Designing a minibinder for a PfkB domain-containing protein

The target is the carbohydrate kinase PfkB domain-containing protein from Oliverpabstia intestinalis.

Target sequence: MRLAAIGDNCVDFYEKQGWAYPGGNAVNVAAYGRQLGMDAAYLGWIGTDNFGDMMQEKLKEQDVETVRMQRKQGKTAITYIELLDGDRKFGEDFLNVLEGFQLSDGDLQYLAGFLNKALEGEPLKRCMEAGAKKAALTISHFGAW

Starting binder, the first reference: NDDDDEKKVRILIFYNPKKKRTTLVIIEPDNDDDEEEEEEEEKKIDELIEQFKKDNDVIPFKFTIR

Predicted structure:
């Protein structure tokens, strides 16, 4: 199986220790997919800063495909974390370049068209064009949990 | 009618109500028509959903796209 996770990323920054790790729900889902033996890719926005570079490198080290990540002018999203007696305490979140990244009702249709071409190995531009054309596709609802 | 031979793309949506943020996951199945293979793929998808729910505060949804 092949998995593409689309959504938030952030740098989990342990300010007192100076440690920086990849985080965010979509990145974590891609990592879970790899642990289950799926091929996995992350699609999302990172900044043009050094944290954006680190995010891409760390995902590559986890064998998560990164070729569809996009660079946006600005800073990568970041979450400040403190260690209190070995427990994590999450501090402030800064979305930064992610402030413009939202999934709308039309995004499901777009992403279905996008993925259909991406799975055929088409270039990113062709995948984006297919997504725009598929926005009117009927979606079959299989089930909700 | 060729619908039985088409790939069934699954879309997972994980909604975090505290952050009001959404994660979208698109899963392409293998091209194998083996019924046993399909059951194992569905089990892996369910396992992914359960593992992610366990570790995060999210509400999952699953859709099938043709």
């Amino acid at each position: 199986m092949r998995l593409a996770a689309i959504g938030d990323n952030c740098v989990d920054f342990y300010e007192k220790q100076g440690w920086a790790y990849p985080g965010g729900n979509a990145v974590n889902v891609a990592a879970y997919g790899r642990q289950l033996g799926m091929d996995a890719a992350y699609l999302g926005w990172i900044g043009t800063d050094n944290f954006g570079d680190m995010m891409q490198e760390k995902l590559k080290e986890q064998d998560v495909e990164t070729v569809r990540m996009q660079r946006k002018q600005g800073k990568t999203a970041i979450t400040y974390i403190e260690l209190l007696d070995g427990d994590r305490k999450f501090g402030e979140d800064f979305l930064n370049v992610l402030e413009g990244f939202q999934l709308s009702d039309g995004d499901l249709q777009y992403l279905a068209g996008f993925l259909n071409k991406a799975l055929e190995g088409e270039p990113l531009k062709r995948c984006m064009e297919a997504g725009a054309k598929k926005a009117a596709l009927t979606i079959s609802h299989f089930g909700a949990w | 009618n060729d619908d039985d031979d088409e790939k069934k793309v699954r879309i997972l949506i994980f909604y975090n109500p505290k952050k009001k943020r959404t994660t979208l996951v698109i899963i392409e199945p293998d091209n194998d028509d083996d019924e046993e293979e399909e059951e194992e793929e569905e089990k892996k998808i369910d396992e992914l959903i359960e593992q992610f729910k366990k570790d995060n505060d999210v509400i999952p949804f699953k859709f099938t796209i043709r």

All structures and effects described here are computed predictions, and none has been tested by experiment.

1. If L24F/V25W were the only difference from the reference, would predicted binding remain the same? Result: No, it would fall sharply. In the binder's second strand, Leu24 pairs its backbone with target Ile6, while Val25 rests against target Leu3, Ala5 and Val29. The mutant has no reliable modelled placement. One or both aromatic rings probably crowd this strand pairing.

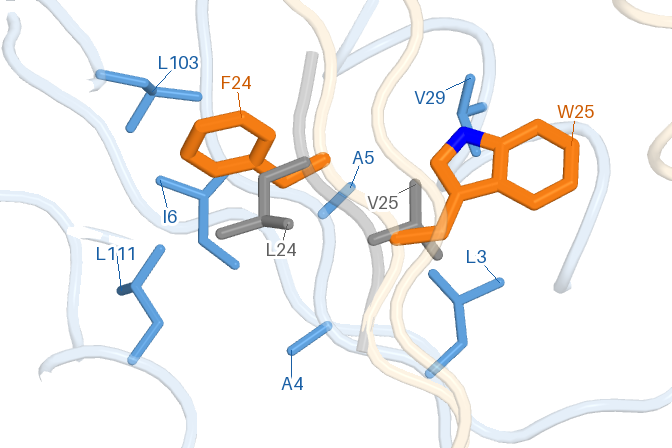
L24F/V25W overlaid on the reference pose near target Leu3, Ile6 and Val29, with old side chains gray, new ones orange and target residues blue. Here and below, any dashes link polar atoms that lie close in one sampled model; the description keeps to bonds found in a majority of the models.

2. Is predicted binding worse or better with L24Q/E28H? Result: Neither; it is about unchanged. Binder Gln24 and His28 keep their backbone hydrogen bonds to target Ile6 and Arg2. Side-chain packing on Ile6 goes, and His28 leans on Arg2 where Glu28 formed a salt bridge. The binder shifts, gaining contacts with target Asp107 and Ile139 but losing Lys19's salt bridge to target Asp93. The preserved backbone pairing may explain the tolerance.

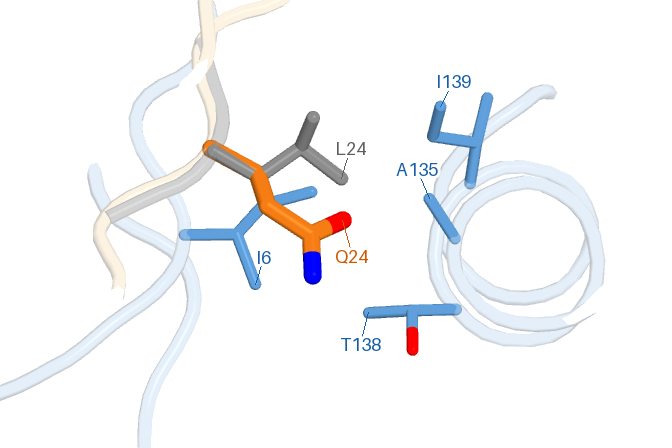
L24Q near target Ile6 and Ile139, with the old binder overlaid on the new pose.

3. Is predicted binding preserved, improved or reduced following K18R/T22D? Result: Improved. Binder Lys18, in a loop, has no lasting contact, whereas Arg18 lies against target Phe90 and forms a salt bridge with Asp93. As the binder shifts, strand position 22 trades target Leu103 for Leu108. Arginine's flat, charged tip plausibly suits neighboring aromatic and acidic residues, though neither change is tested alone. This mutant becomes the reference.

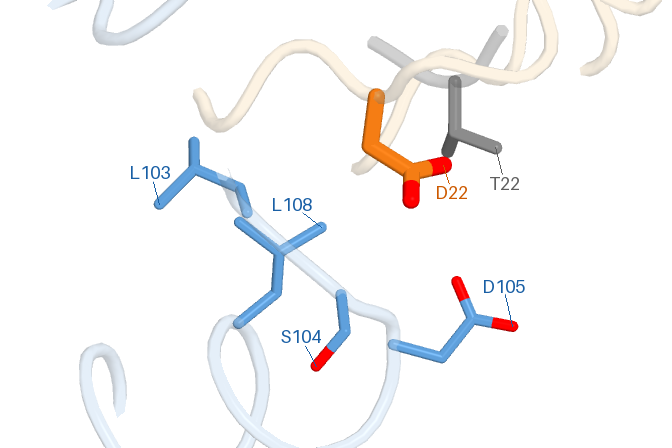
T22D beside target Leu103, Asp105 and Leu108.

4. Does I27L/E28Q retain, exceed or fall short of the reference's predicted binding? Result: It falls short. Binder Leu27 touches target Met1 and Leu3, as Ile27 does. Gln28 keeps the backbone bond to target Arg2 but loses the salt bridge and side-chain packing, meeting Leu119 instead. Binder Val25 and Lys44 also lose contacts. Mutant 2 tolerates losing that salt bridge, so charge alone seems an incomplete explanation.

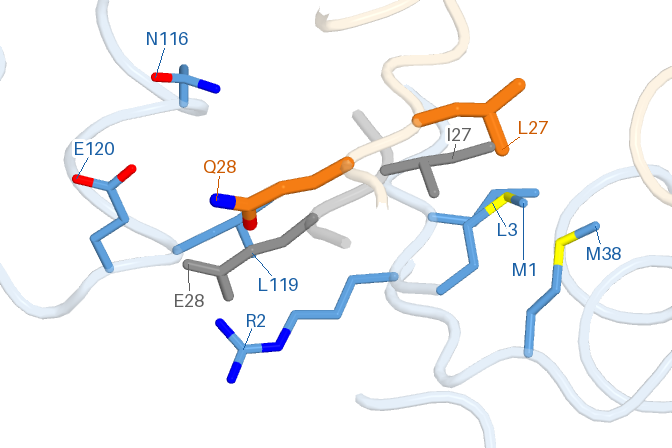
I27L/E28Q near target Met1, Arg2, Leu3 and Leu119.

5. Does D22N/I27L damage predicted binding? Result: It doesn't; binding is roughly stable. Binder Asn22 gives up Asp22's contact with target Leu108 and hydrogen-bonds to Asp105 and the Leu103 backbone. Binder Leu27 still covers target Met1 and Leu3, and smaller contacts come and go elsewhere. This hints that E28Q is the costlier change in mutant 4, although Asn22 could be masking a penalty from Leu27.

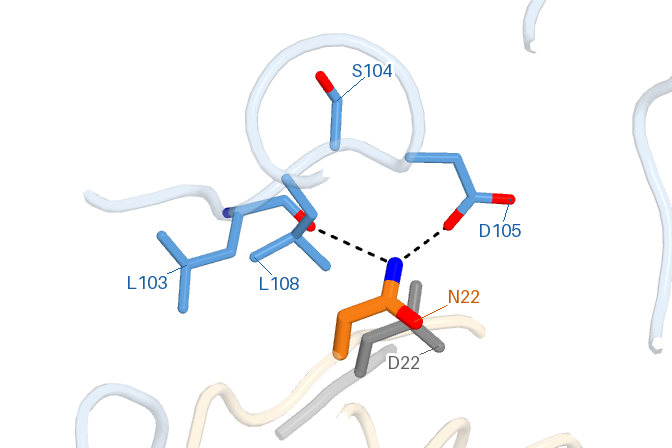
D22N beside target Leu103, Ser104 and Asp105.

6. With E41F/F61I as the only difference, would predicted binding stay the same? Result: No, it would decrease. In the binder's helix, Phe41 touches target Met1 just as Glu41 does. Position 61, in the third strand, has no lasting target contact either way. However, binder Ile27 and Ile45 lose Met1, and Val25 loses target Ala5. The added ring may disturb packing around Met1, or the smaller Ile61 may loosen the binder's fold.

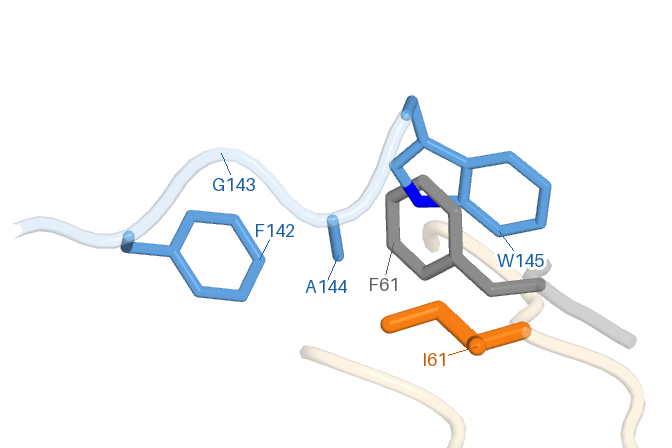
F61I near target Phe142, Ala144 and Trp145.

7. Is binding expected to be worse or better with R21H/F63N? Result: Much worse. Binder Arg21, in the second strand, packs against target Asp8 and Leu95 and forms a salt bridge with Asp8. Shorter and mostly uncharged, His21 merely touches Asp8. The binder shifts, and its Lys19 loses the salt bridge to target Asp93. Weaker charge pairing is a likely cause, but polar Asn63 could also unsettle the fold, although neither it nor Phe63 steadily touches the target.

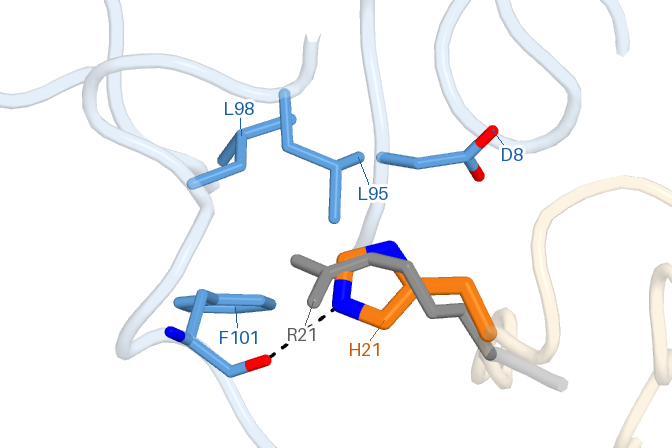
R21H beside target Asp8, Leu95 and Phe101.

8. Does K7Q/D22V preserve, improve or reduce predicted binding? Result: It roughly preserves it. Binder loop position 7 makes no lasting target contact before or after. Val22 loses Asp22's packing on target Leu108 and only grazes Ile6 and Gly7, while minor gains and losses occur elsewhere. Together with mutant 5, this suggests that position 22 needs no particular charge.

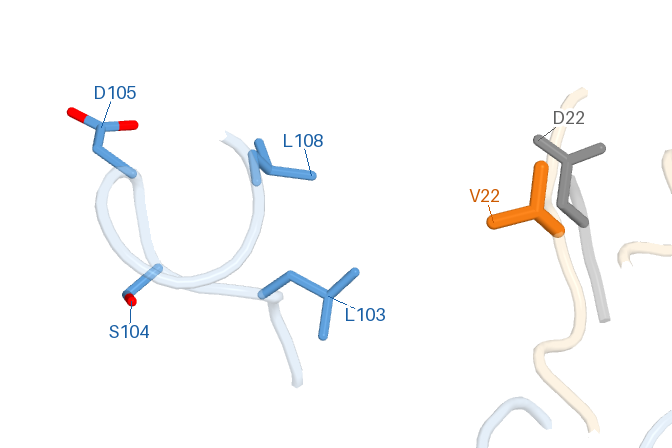
D22V near target Leu103, Asp105 and Leu108.

9. Is I45W/F52Y predicted to retain, exceed or fall short of the reference's binding? Result: It falls far short. Both changes lie in the binder's helix, where Ile45 contacts target Met1 and Phe52 sits against target Asn25, Asn28 and Val29. The mutant cannot be placed with confidence. Tryptophan adds considerable bulk and tyrosine a hydroxyl, and either might prevent the helix from seating.

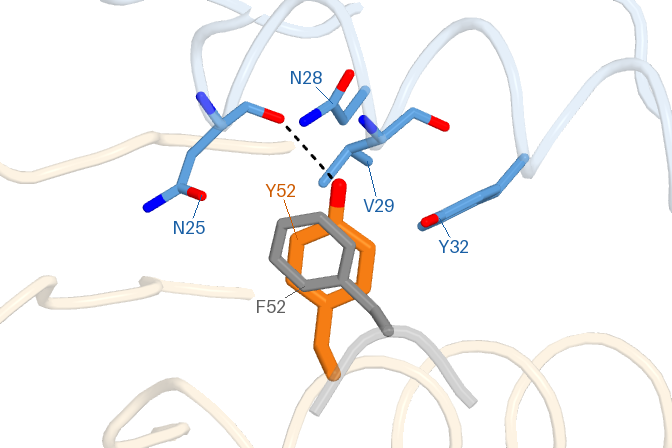
F52Y beside target Asn25, Asn28, Val29 and Tyr32.

10. Does V25M/E28Y harm predicted binding? Result: It does, severely. In the reference, binder Val25 fits against target Leu3, Ala5 and Val29, and Glu28 holds target Arg2 through both backbone and charge. No dependable arrangement emerges for the mutant. As in mutant 1, enlarging Val25 accompanies a large loss, suggesting limited room there, though Tyr28 may share the blame.

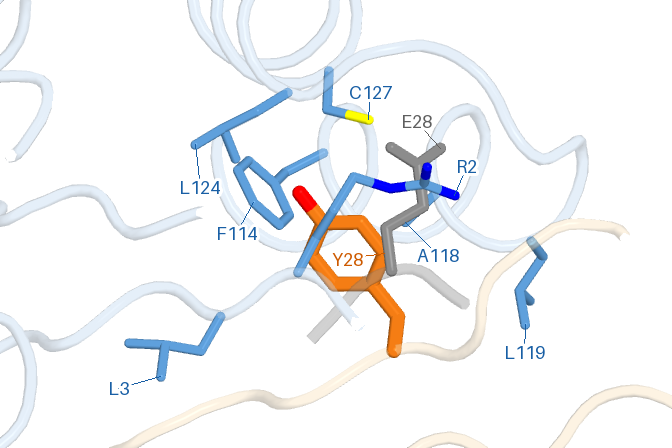
E28Y near target Arg2, Phe114 and Leu119.

11. If only R18E/I65T separated a mutant from the reference, would predicted binding hold steady? Result: No, it would drop greatly. Binder Glu18 keeps neither Arg18's packing on target Phe90 nor its salt bridge to Asp93, and the binder shifts. Repulsion between the two acids is a reasonable explanation. Position 65 has no lasting target contact either way, but Thr65 could weaken the third strand's hydrophobic packing within the binder.

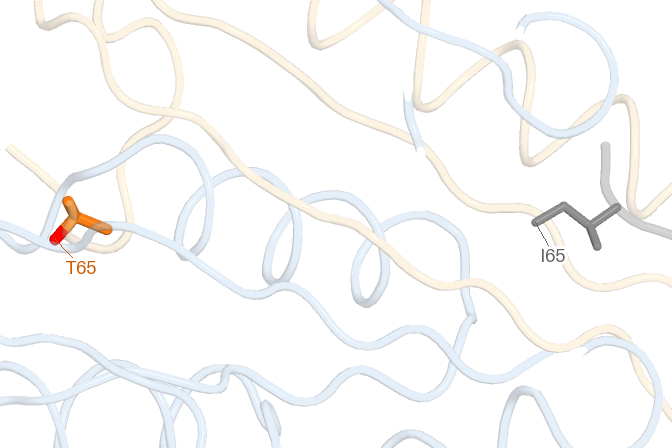
I65T, with the old binder overlaid on the new pose and no target residue close enough to draw.

12. Does L48N/F61L make predicted binding worse or better? Result: Far worse. From the binder's helix, Leu48 meets a hydrophobic patch of target Val29, Tyr32 and Leu36, while Phe61 has no lasting target contact. The mutant's position on the target is unresolved. Small, polar asparagine probably covers this patch poorly, although Leu61 may also affect the fold.

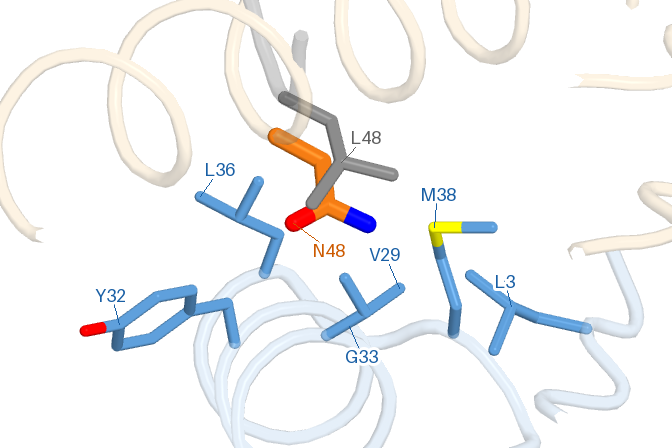
L48N beside target Val29, Tyr32 and Leu36.

13. Following I27K/I65S, is predicted binding preserved, improved or reduced? Result: Greatly reduced. Binder Ile27 lies against target Met1 and Leu3, whereas Ile65 makes no lasting target contact. No trustworthy complex is obtained for the mutant. Lysine would bring a charge into a nonpolar spot, a likely cost. Ile65 also turns polar, as in mutant 11, so either change could be responsible.

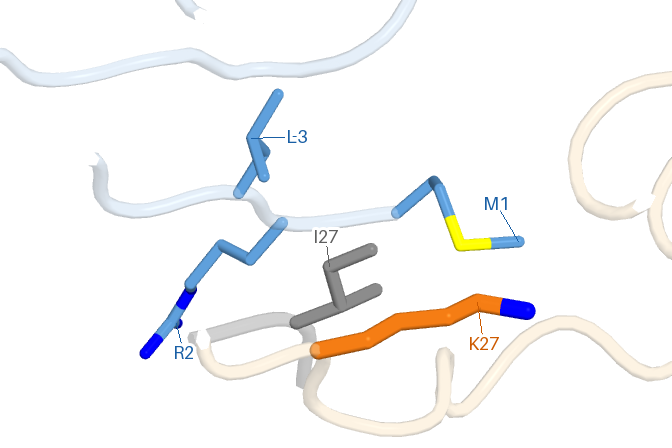
I27K beside target Met1, Arg2 and Leu3.

14. Does D22V/T23S retain, exceed or fall short of the reference's computed binding? Result: It falls short. Binder Val22 loses target Leu108 and just brushes Gly7. Next along the strand, Ser23 still touches target Ala26 and gains a hydrogen bond to its backbone, but loses Thr23's packing on Asn25. Since D22V is tolerated in mutant 8, the missing threonine methyl is the likelier cause, though it is not tested alone.

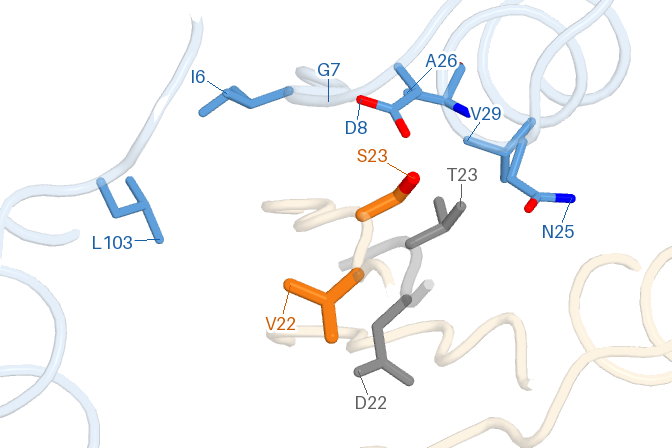
D22V/T23S near target Gly7, Asn25 and Ala26.

15. Is F52M/F63Y expected to damage binding? Result: No; predicted binding improves. Binder Met52 keeps Phe52's contacts with target Asn25, Asn28 and Val29 and adds Tyr32. Tyr63 reaches target Lys134, where Phe63 has no lasting partner. The binder shifts, bringing its first strand against target Leu119 and Cys127, while losing some second-strand contacts, including Glu28's salt bridge. Flexible methionine may fit the target helix better, but the changes share the credit. This mutant becomes the reference.

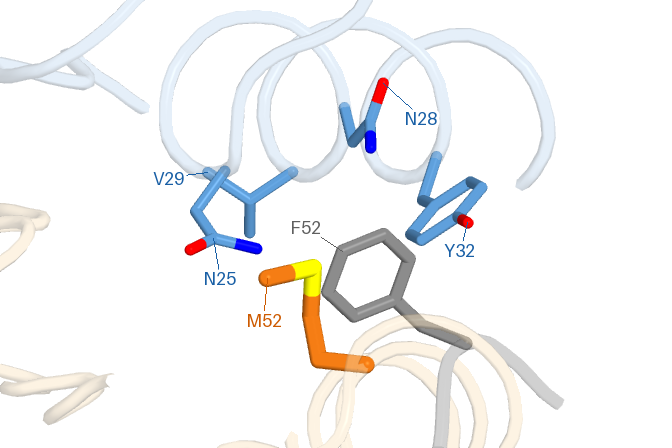
F52M beside target Asn25, Asn28, Val29 and Tyr32.

16. If N31D/D33V were the only difference from the reference, would predicted binding be the same? Result: No, it would increase. Both changes sit in a binder loop. Asn31 only skims target Asn116, and Asp33, Asp31 and Val33 have no lasting target contact. Binder Glu28 gains target Phe114, while Val9, Ile11 and Lys19 lose contacts. These exchanges do not clearly explain the gain. This mutant becomes the reference.

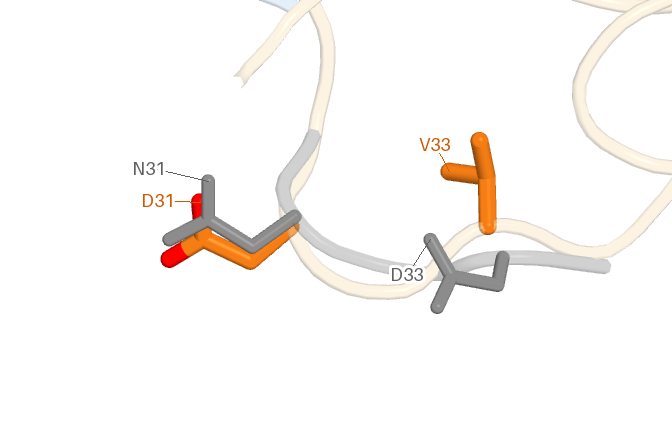
N31D/D33V, with the old binder overlaid on the new pose and no target residue close enough to draw.

17. Is modelled binding worse or better with R18V/I27R? Result: Much worse. Binder Val18 loses Arg18's hold on target Phe90 and Asp93. Arg27 touches target Met1, like Ile27, and also Leu3, but brings a charge to these nonpolar residues. The binder shifts, and its Arg21 picks up Asp93. The loss echoes mutants 11 and 13, so both changes are plausible causes.

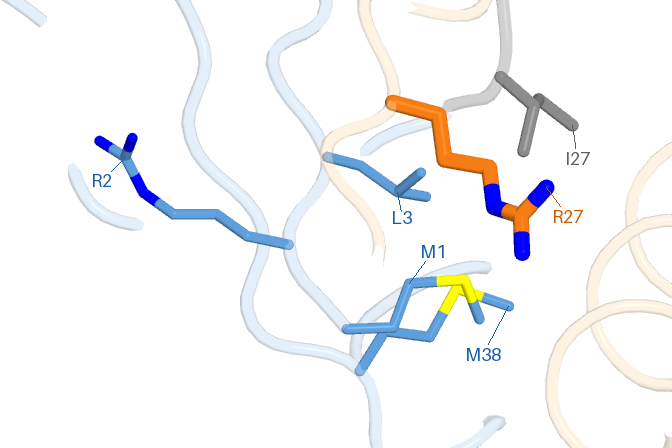
I27R beside target Met1, Leu3 and Met38.

18. Is predicted binding preserved, improved or reduced by I26R/E28H? Result: Sharply reduced. Binder Ile26 pairs its backbone with target Ala4. Glu28 does so with target Arg2, also forming a salt bridge there and touching Phe114. The mutant has no convincing placement. E28H is tolerated in mutant 2, on an earlier reference, so suspicion falls on the long, charged Arg26 in the middle of the paired strand.

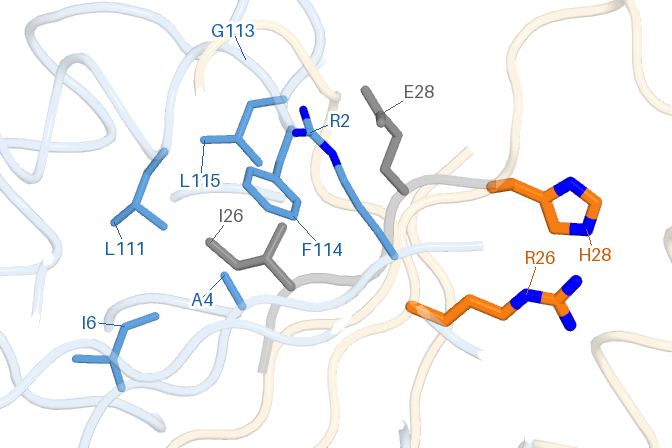
I26R/E28H overlaid on the reference pose near target Arg2, Ala4, Ile6 and Phe114.

The best design overall is mutant 16, which carries K18R/T22D/N31D/D33V/F52M/F63Y. It is predicted to bind far better than the starting binder, with a confidently modelled interface.

Final sequence: NDDDDEKKVRILIFYNPRKKRDTLVIIEPDDDVDEEEEEEEEKKIDELIEQMKKDNDVIPFKYTIR

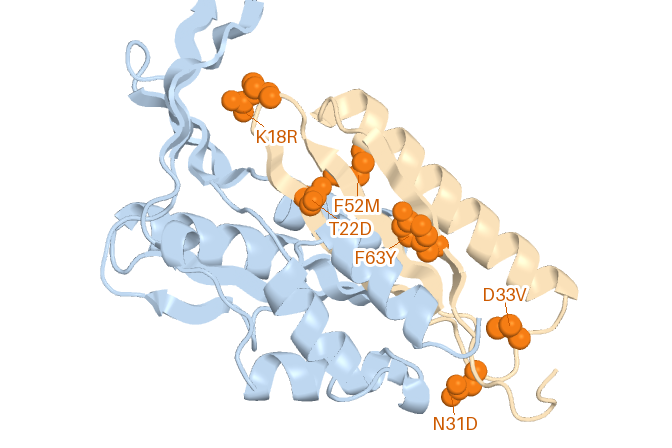
The whole final complex, with the target pale blue, the binder pale orange and side chains that differ from the start as orange spheres.

The predictions favor a binder strand that pairs with the target's first strand, with binder positions 24, 26 and 28 bonding to the backbones of target Ile6, Ala4 and Arg2. Along it, they favor threonine at 23, compact valine at 25, aliphatic residues at 26 and 27, and glutamate at 28. Position 22 is permissive. Arginines at binder positions 18 and 21 suit target Asp93 and Asp8 and their nonpolar neighbors.

In the binder's helix, the predictions favor Ile45 against target Met1, and Leu48 and Met52 against target Val29 and Tyr32. In the final model, binder Ile11, Ile13, Tyr63 and Ile65 add packing around target Ala136, Leu137 and Ile139.

Because changes come in pairs, individual causes remain inferences. With that caution, the predictions argue against bulk at binder positions 25 and 45, positive charge at 26 or 27, loss of either arginine, and small polar residues at 48, 63 or 65.